# Interface mutations in a nanobody designed against a bacterial monooxygenase

The target was a monooxygenase from Pseudomonadota. The site comprised a helical segment, the loop following it and the adjoining β-strand.

Target sequence: MHILVINFTAETTPEQFDDLVKEDAPVFAAIEGLIHKNFIFNHEEKTYGGVYMFESKAAVKAYMAGDVFKSVVENPEWSDHLVRHYEVHSEASDIQNKIKQSKT

Starting nanobody (VHH, 124 residues): QVQLVESGGGLVQAGGSLRLSCAASGRTSSIFAMGWFRRAPGKEREFVATIRWDSGKLFYTDSVKGRFTISRDHAKNTVSLQMNSLRPEDTAVYYCAAKLLDVEEEEMTYKRYWGQGTRVTVSA

Modelled complex:
Amino acid sequence: MHILVINFTAETTPEQFDDLVKEDAPVFAAIEGLIHKNFIFNHEEKTYGGVYMFESKAAVKAYMAGDVFKSVVENPEWSDHLVRHYEVHSEASDIQNKIKQSKT
Amino acid sequence: QVQLVESGGGLVQAGGSLRLSCAASGRTSSIFAMGWFRRAPGKEREFVATIRWDSGKLFYTDSVKGRFTISRDHAKNTVSLQMNSLRPEDTAVYYCAAKLLDVEEEEMTYKRYWGQGTRVTVSA
Repeated sequence: MHILVINFTAETTPEQFDDLVKEDAPVFAAIEGLIHKNFIFNHEEKTYGGVYMFESKAAVKAYMAGDVFKSVVENPEWSDHLVRHYEVHSEASDIQNKIKQSKT
Repeated sequence: QVQLVESGGGLVQAGGSLRLSCAASGRTSSIFAMGWFRRAPGKEREFVATIRWDSGKLFYTDSVKGRFTISRDHAKNTVSLQMNSLRPEDTAVYYCAAKLLDVEEEEMTYKRYWGQGTRVTVSA
């Protein structure tokens, strides 16, 4: 599993942001190898973005070569994009899940 | 670490034309896109036009489509805005902007830099 993190700055109201992410969310259901996306925001800092969980690094690379990613970084009204990706340490991440299951 | 110098602003009558120019210096090899924003008196700065530096893909705000043309000169690291059929509502300070891309292993950063602005006044 591989995580992509994108942050950027935009001038938007909470209502405009809410409408935008709800309208855009279905697009991400069709992205190959995307397991889920958390749409993230901090209105105080005017920072927005996403945390994407992909099946593989290859899936992240394919997304970053595609039109959806291109539209994000090319948007002239958004700025200060930071794009990072990370491999997930599956064993450590699974330990937390095992502990939570033992509580039930 | 990019410097942007605008020129070509001035006073023009409605229906007239002006050409703005912006030269970039410094870290010009990292330019991803360049373009223009404007701030009218009492208003917030707004997007006007940008050009993707390598592909030439164009973006315009609706109010300037068909009247303004953005172009680039790779050799001089210069972006220009040809403004035709000017209207009094085009009166603003026009800012050159550059978006630079830094790539460092697992990290990509797109940062915007601003010029100081050039004044355009369109009289009735």

All structures and outcomes were computational predictions, and none was confirmed by experiment. Residues were numbered sequentially along each chain, not by an antibody scheme. Each candidate was made by mutating the working design, the best binder up to that point, and was compared with it.

## Arg112 to Tyr

Mutating Arg112 to Tyr in CDR3 was predicted to strengthen binding greatly, and this candidate became the working design. Arginine had hydrogen-bonded to the backbone of target Pro76 and Trp78. Tyrosine kept the Pro76 bond and packed against Pro76 and Ser79, suggesting that a ring with a polar tip suited this loop. Elsewhere, binder Thr50 gained contact with Pro76, while binder Glu106 lost its backbone bond to target His85.

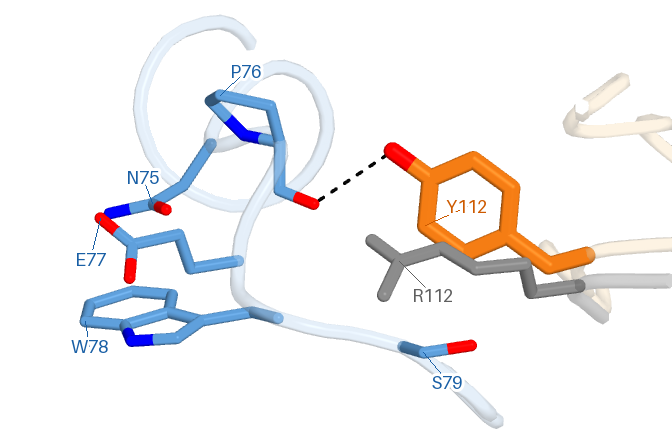
Arg112 (gray) to Tyr (orange), with target residues Asn75 through Ser79 in blue. Each close-up shows one of several predicted models, with close polar atoms joined by dashes; a bond that most other predictions lack is treated as absent in the text.

## Phe32 to His

The candidate carrying Phe32 to His in CDR1 was predicted to bind far worse. Phenylalanine had rested against target Val73 and Glu74. No reliable binding arrangement emerged with the smaller, more polar histidine, so its contacts could not be assessed.

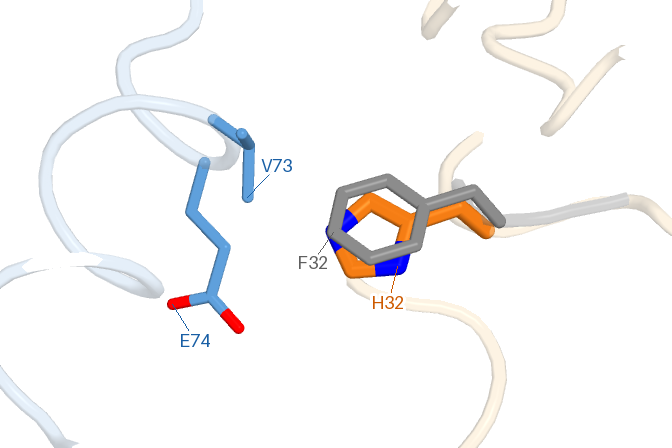
Phe32 to His, with target Val73 and Glu74.

## Lys57 to Glu

Predicted binding was sharply reduced by mutating binder Lys57 to Glu in CDR2. The lysine had formed a salt bridge with target Glu74. The mutant complex could not be modelled with confidence, but repulsion between the carboxylates was a plausible cause.

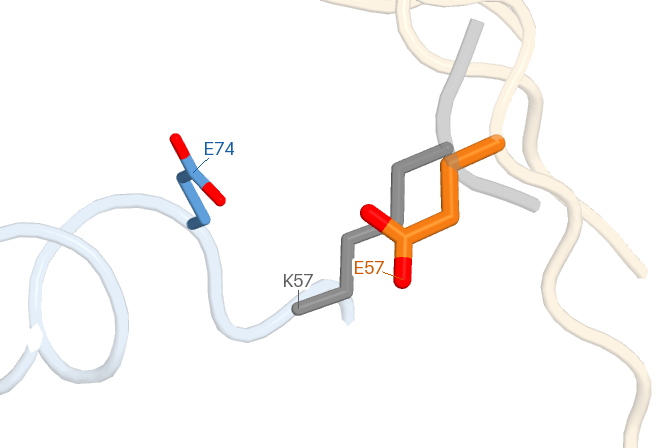
Binder Lys57 to Glu, with target Glu74.

## Glu106 to Ile

With Glu106 to Ile in CDR3, the nanobody was predicted to bind more weakly. Glutamate had packed against and hydrogen-bonded to target His85. Isoleucine, whose side chain cannot hydrogen-bond, only grazed target Val83, Arg84 and His85, which probably loosened the hold on the strand.

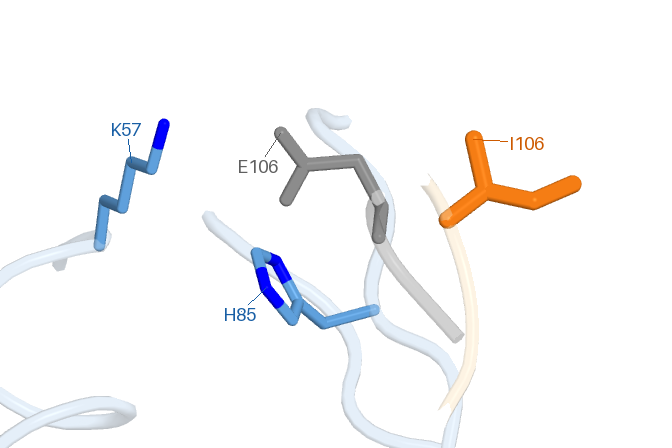
Glu106 to Ile, with target Lys57 and His85.

## Phe32 to Arg

Phe32 to Arg was predicted to be severely damaging. Arginine still lay against target Glu74 but left Val73, whose nonpolar side chain was probably a poor partner for it. Binder Asp54 gained a salt bridge to target Lys70 but approached the like-charged Glu74. Binder Lys57 lost its salt bridge, and binder Glu106 its hydrogen bond to target His85.

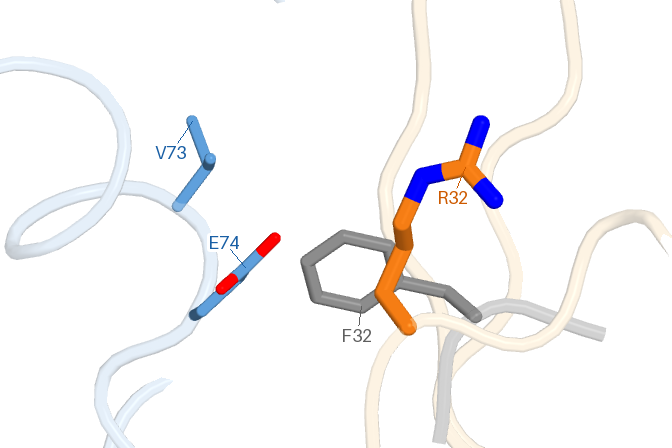
Phe32 to Arg, with target Val73 and Glu74.

## Phe32 to Trp

Changing Phe32 to Trp was predicted to weaken binding greatly. Tryptophan retained the packing against target Val73 but lost that against Glu74. Aromatic character alone thus seemed insufficient, perhaps because the larger ring fitted poorly.

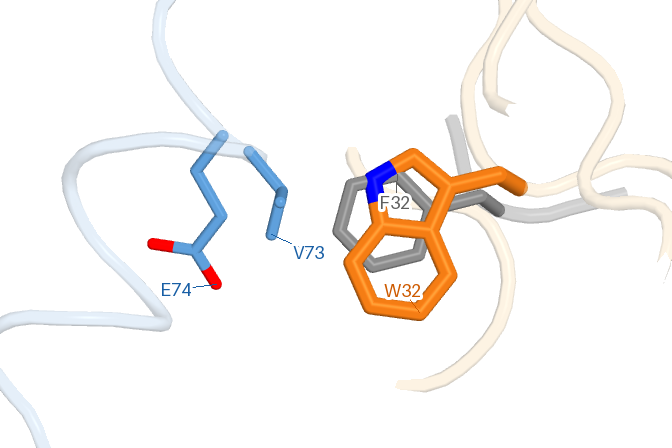
Phe32 to Trp, with target Val73 and Glu74.

## Arg52 to Lys

The Arg52 to Lys candidate was predicted to bind much more weakly. This CDR2 arginine had packed against target Glu74 and formed a salt bridge with it. Lysine preserved the charge but yielded no dependable model of the complex, leaving the cause unresolved.

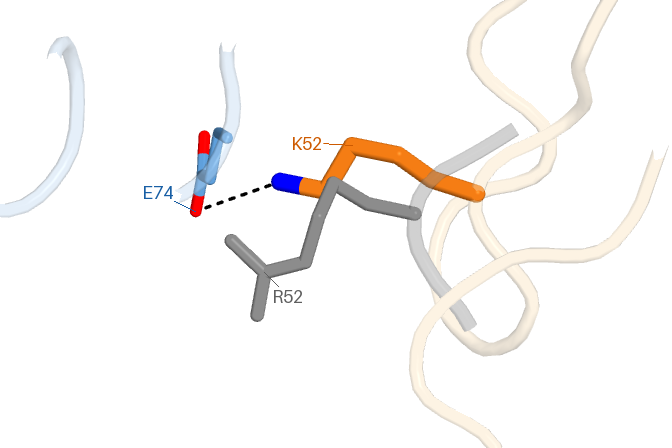
Arg52 to Lys, with target Glu74.

## Glu106 to Tyr

Predicted binding was improved by Glu106 to Tyr, which was carried forward. Like glutamate, tyrosine packed against target His85, but it also reached target Lys57, and a backbone-to-backbone bond with His85 replaced the earlier hydrogen bond. Better seating on the strand may have outweighed the loss of packing between binder Tyr112 and target Pro76.

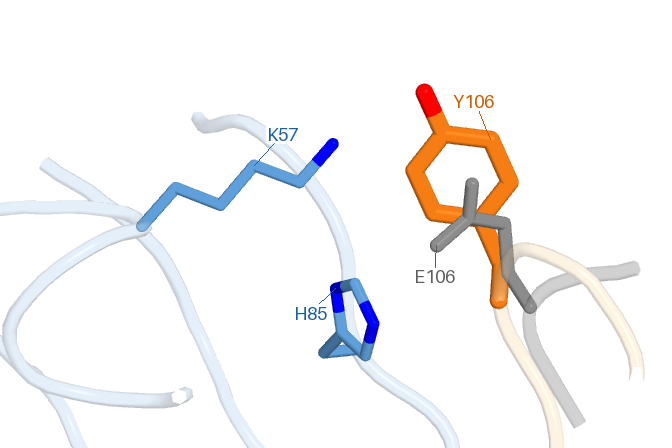
Glu106 to Tyr, with target Lys57 and His85.

## Phe32 to Ser and Lys111 to Gly

Together, Phe32 to Ser and Lys111 to Gly were predicted to be highly damaging. The binder could not be placed reliably. Lys111 in CDR3 had only brushed target Asp80, so losing the ring against target Val73 and Glu74 seemed the likelier cause, although neither mutation was tested alone.

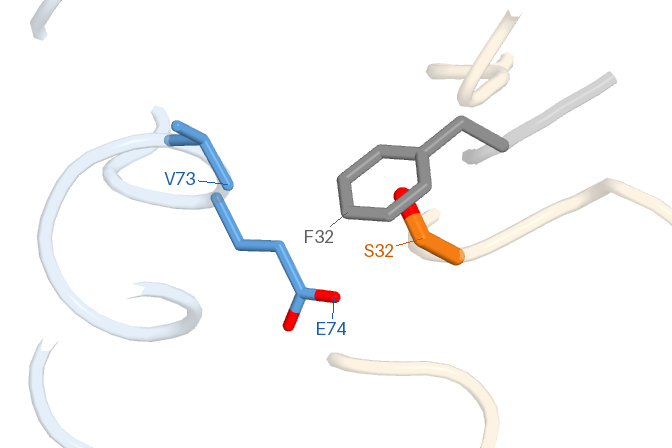
Phe32 to Ser, with target Val73 and Glu74.

## Arg52 to Gln and Met108 to Glu

The candidate combining Arg52 to Gln with Met108 to Glu was predicted to bind more tightly and became the working design. Gln52 stayed against target Glu74 without the salt bridge. In CDR3, Glu108 kept methionine's contact with target Met64 and its backbone bond to Val83, but lost contact with Phe69. These changes did not explain the gain, which could not be assigned to either mutation.

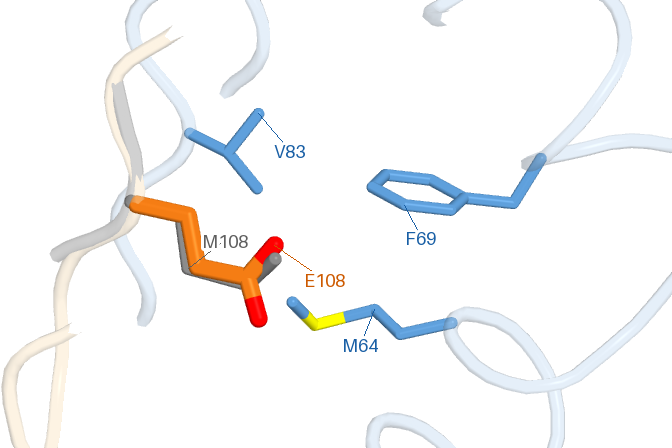
Met108 to Glu, with target Met64, Phe69 and Val83.

## Tyr106 to Glu

Reverting Tyr106 to Glu was predicted to weaken binding. In the working design, tyrosine both packed against and hydrogen-bonded to target Lys57. Glutamate kept only the packing and backbone bond with target His85, and neighbouring binder Glu105 lost its own backbone bond to that histidine.

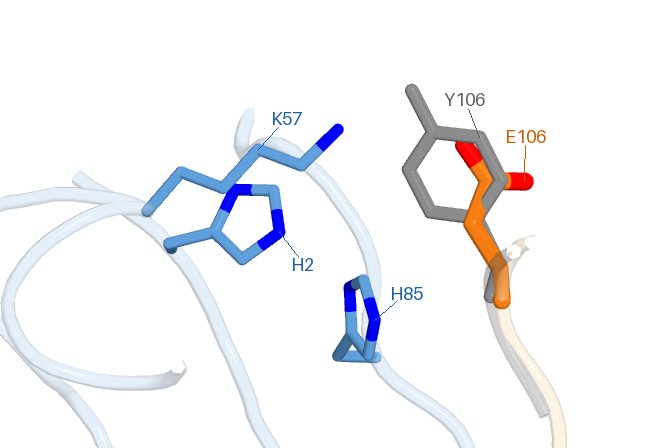
Tyr106 to Glu, with target His2, Lys57 and His85.

## Tyr106 to Gly

Tyr106 to Gly was predicted to be tolerated, with binding essentially unchanged, and the working design kept tyrosine. The backbone pairing with target His85 survived, while the side-chain contacts and the bond from binder Glu105 to His85 disappeared. The ring therefore appeared dispensable, and the contacts did not explain why glycine fared better than glutamate.

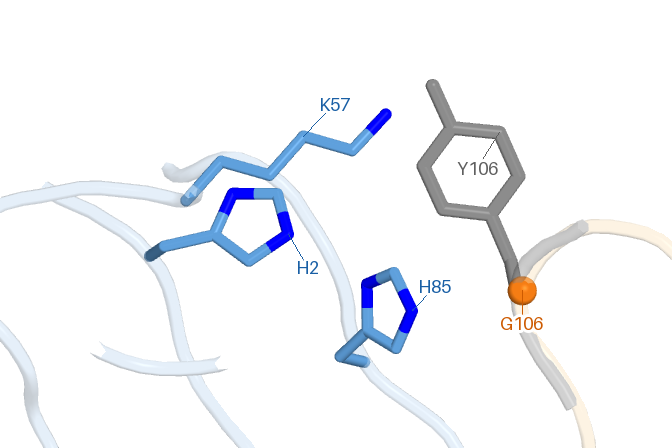
Tyr106 to Gly, with target His2, Lys57 and His85.

## Glu107 to Asp

Shortening Glu107 to Asp in CDR3 reduced predicted binding. Glutamate had lain across target Leu82 and Arg84, whereas aspartate reached only Arg84, albeit with a salt bridge. Binder Glu105 also lost its bond to target His85, and binder Tyr106 its packing against target Lys57. Reach seemed to matter more here than charge pairing.

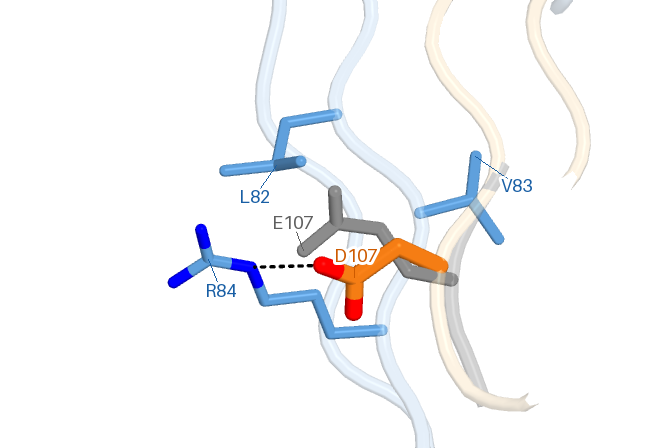
Glu107 to Asp, with target Leu82, Val83 and Arg84.

## Thr50 to Tyr

Predicted binding was about unchanged by Thr50 to Tyr in CDR2, and the mutation was not retained. Both residues touched target Pro76. Tyrosine added a hydrogen bond to the backbone of target Glu74, whose benefit may have been offset by displacing water or accommodating the ring.

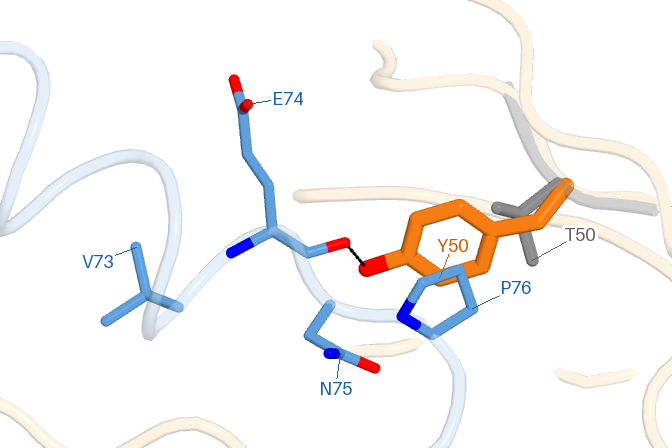
Thr50 to Tyr, with target Val73 through Pro76.

## Tyr106 to Phe and Tyr112 to Phe

With both Tyr106 to Phe and Tyr112 to Phe, the nanobody was predicted to bind worse. Each mutation removed a hydroxyl. Phe106 held on to target His85 but lost target Lys57, and Phe112 kept target Ser79 but lost its bond and packing with Pro76. This candidate alone could not separate the effects.

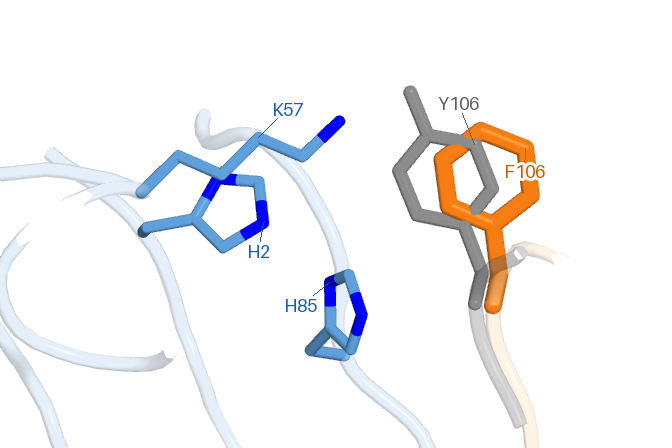
Tyr106 to Phe, with target His2, Lys57 and His85.

## Phe59 to Leu and Tyr112 to Phe

Pairing Phe59 to Leu with Tyr112 to Phe was predicted to weaken binding severely. In CDR2, Phe59 had spanned target Glu74 and Pro76, but the smaller leucine touched only Pro76. Phe112 again lost its Pro76 contacts, and binder Lys99 lost its hydrogen bond to the backbone of target Trp78.

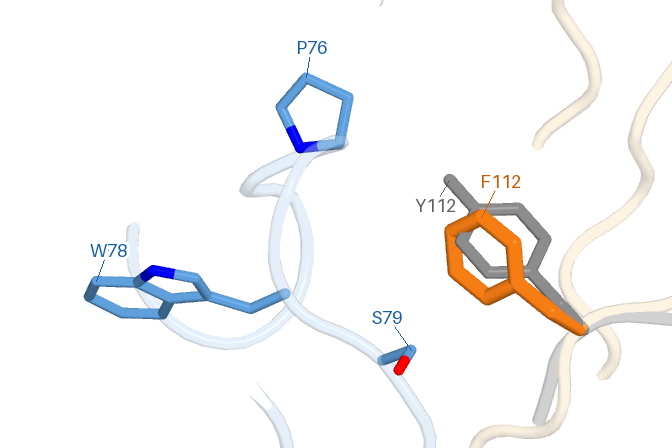
Tyr112 to Phe, with target Pro76, Trp78 and Ser79.

## Tyr112 to Phe

On its own, Tyr112 to Phe was predicted to be damaging. The ring stayed against target Ser79 but left Pro76, suggesting that the hydroxyl had tethered it to the loop backbone. This mutation could account for the decline seen alongside Phe106, while the steeper decline alongside Leu59 implied a further cost of replacing Phe59.

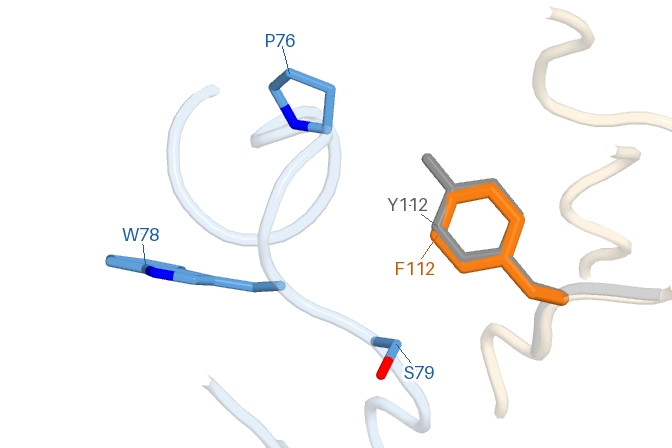
Tyr112 to Phe, with target Pro76, Trp78 and Ser79.

## Gln52 to Asn and Tyr106 to Glu

The candidate with Gln52 to Asn and Tyr106 to Glu was predicted to bind more weakly. Asn52 kept the packing against target Glu74 and added a hydrogen bond. Glu106 traded tyrosine's contacts with target Lys57 for a salt bridge, while binder Glu105 lost its own bridge to that lysine and its bond to target His85. Glu106 alone had given a similar outcome, so Asn52 had no evident effect.

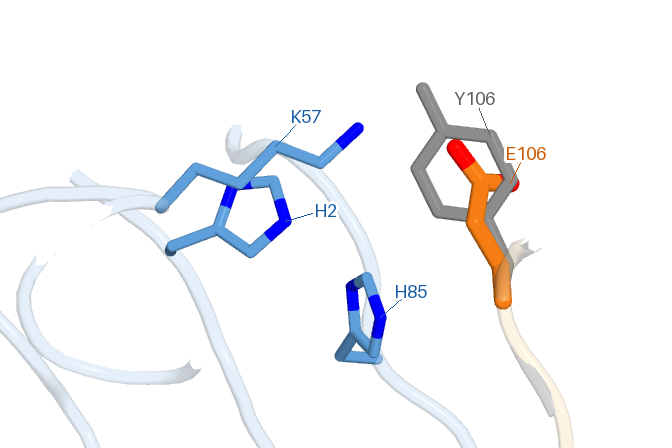
Tyr106 to Glu, with target His2, Lys57 and His85.

## Phe32 to Tyr and Lys99 to Val

Predicted binding was greatly reduced by Phe32 to Tyr combined with Lys99 to Val. No trustworthy complex was obtained. Lys99 in CDR3 had donated hydrogen bonds to the backbone of target Val73, Asn75 and Trp78, which a valine side chain cannot do. Tyr32 added a hydroxyl to the ring that had met target Val73 and Glu74. Either mutation could have been responsible.

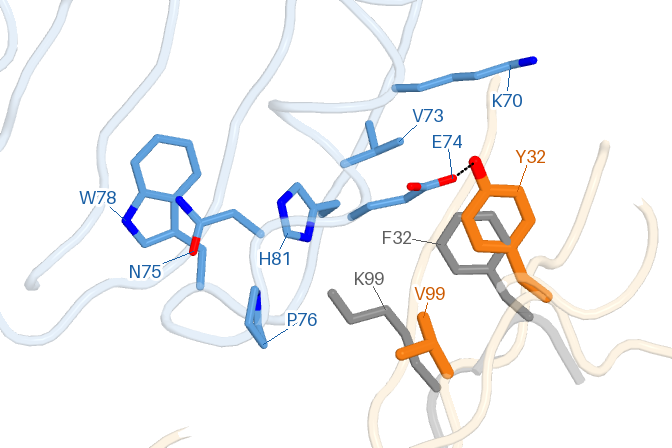
Lys99 to Val and Phe32 to Tyr, with target residues including Val73, Glu74, Asn75 and Trp78.

## The final design and the preferences of the site

The best design carried Arg52 to Gln, Glu106 to Tyr, Met108 to Glu and Arg112 to Tyr. It was predicted to bind far better than the starting nanobody, with a confidently modelled interface.

Final sequence: QVQLVESGGGLVQAGGSLRLSCAASGRTSSIFAMGWFRRAPGKEREFVATIQWDSGKLFYTDSVKGRFTISRDHAKNTVSLQMNSLRPEDTAVYYCAAKLLDVEEYEETYKYYWGQGTRVTVSA

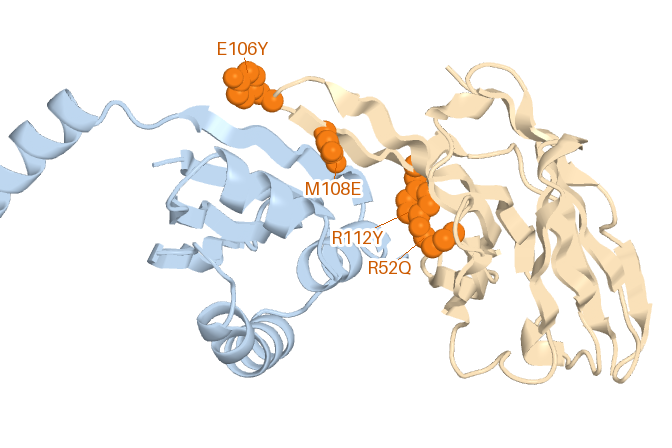
The final complex, with the target in pale blue, the binder in pale orange and the mutated side chains as orange spheres.

Around target Val73 through Ser79, the predictions favored closely fitted aromatic rings and hydrogen bonds to the target backbone. On the binder, this meant phenylalanine at 32 and probably 59, and tyrosine with its hydroxyl at 112. Binder Lys57 supplied a positive charge beside target Glu74. Binder Phe47 and Lys99 also contacted the loop, though neither was tested alone, and position 50 accepted threonine or tyrosine.

Along target Asp80 through His85, the models favored backbone pairing through binder residues 106, 108 and 110. Position 106 did best with tyrosine or glycine, and 107 with the reach of glutamate. Gln52 and Glu108 were supported only as a pair.

The predictions argued against replacing binder Phe32, reversing the charge at 57, shortening 107 or removing the hydroxyl at 112. They also disfavored lysine at 52 and isoleucine or glutamate at 106. Preserving the existing fit generally appeared more useful than adding a salt bridge.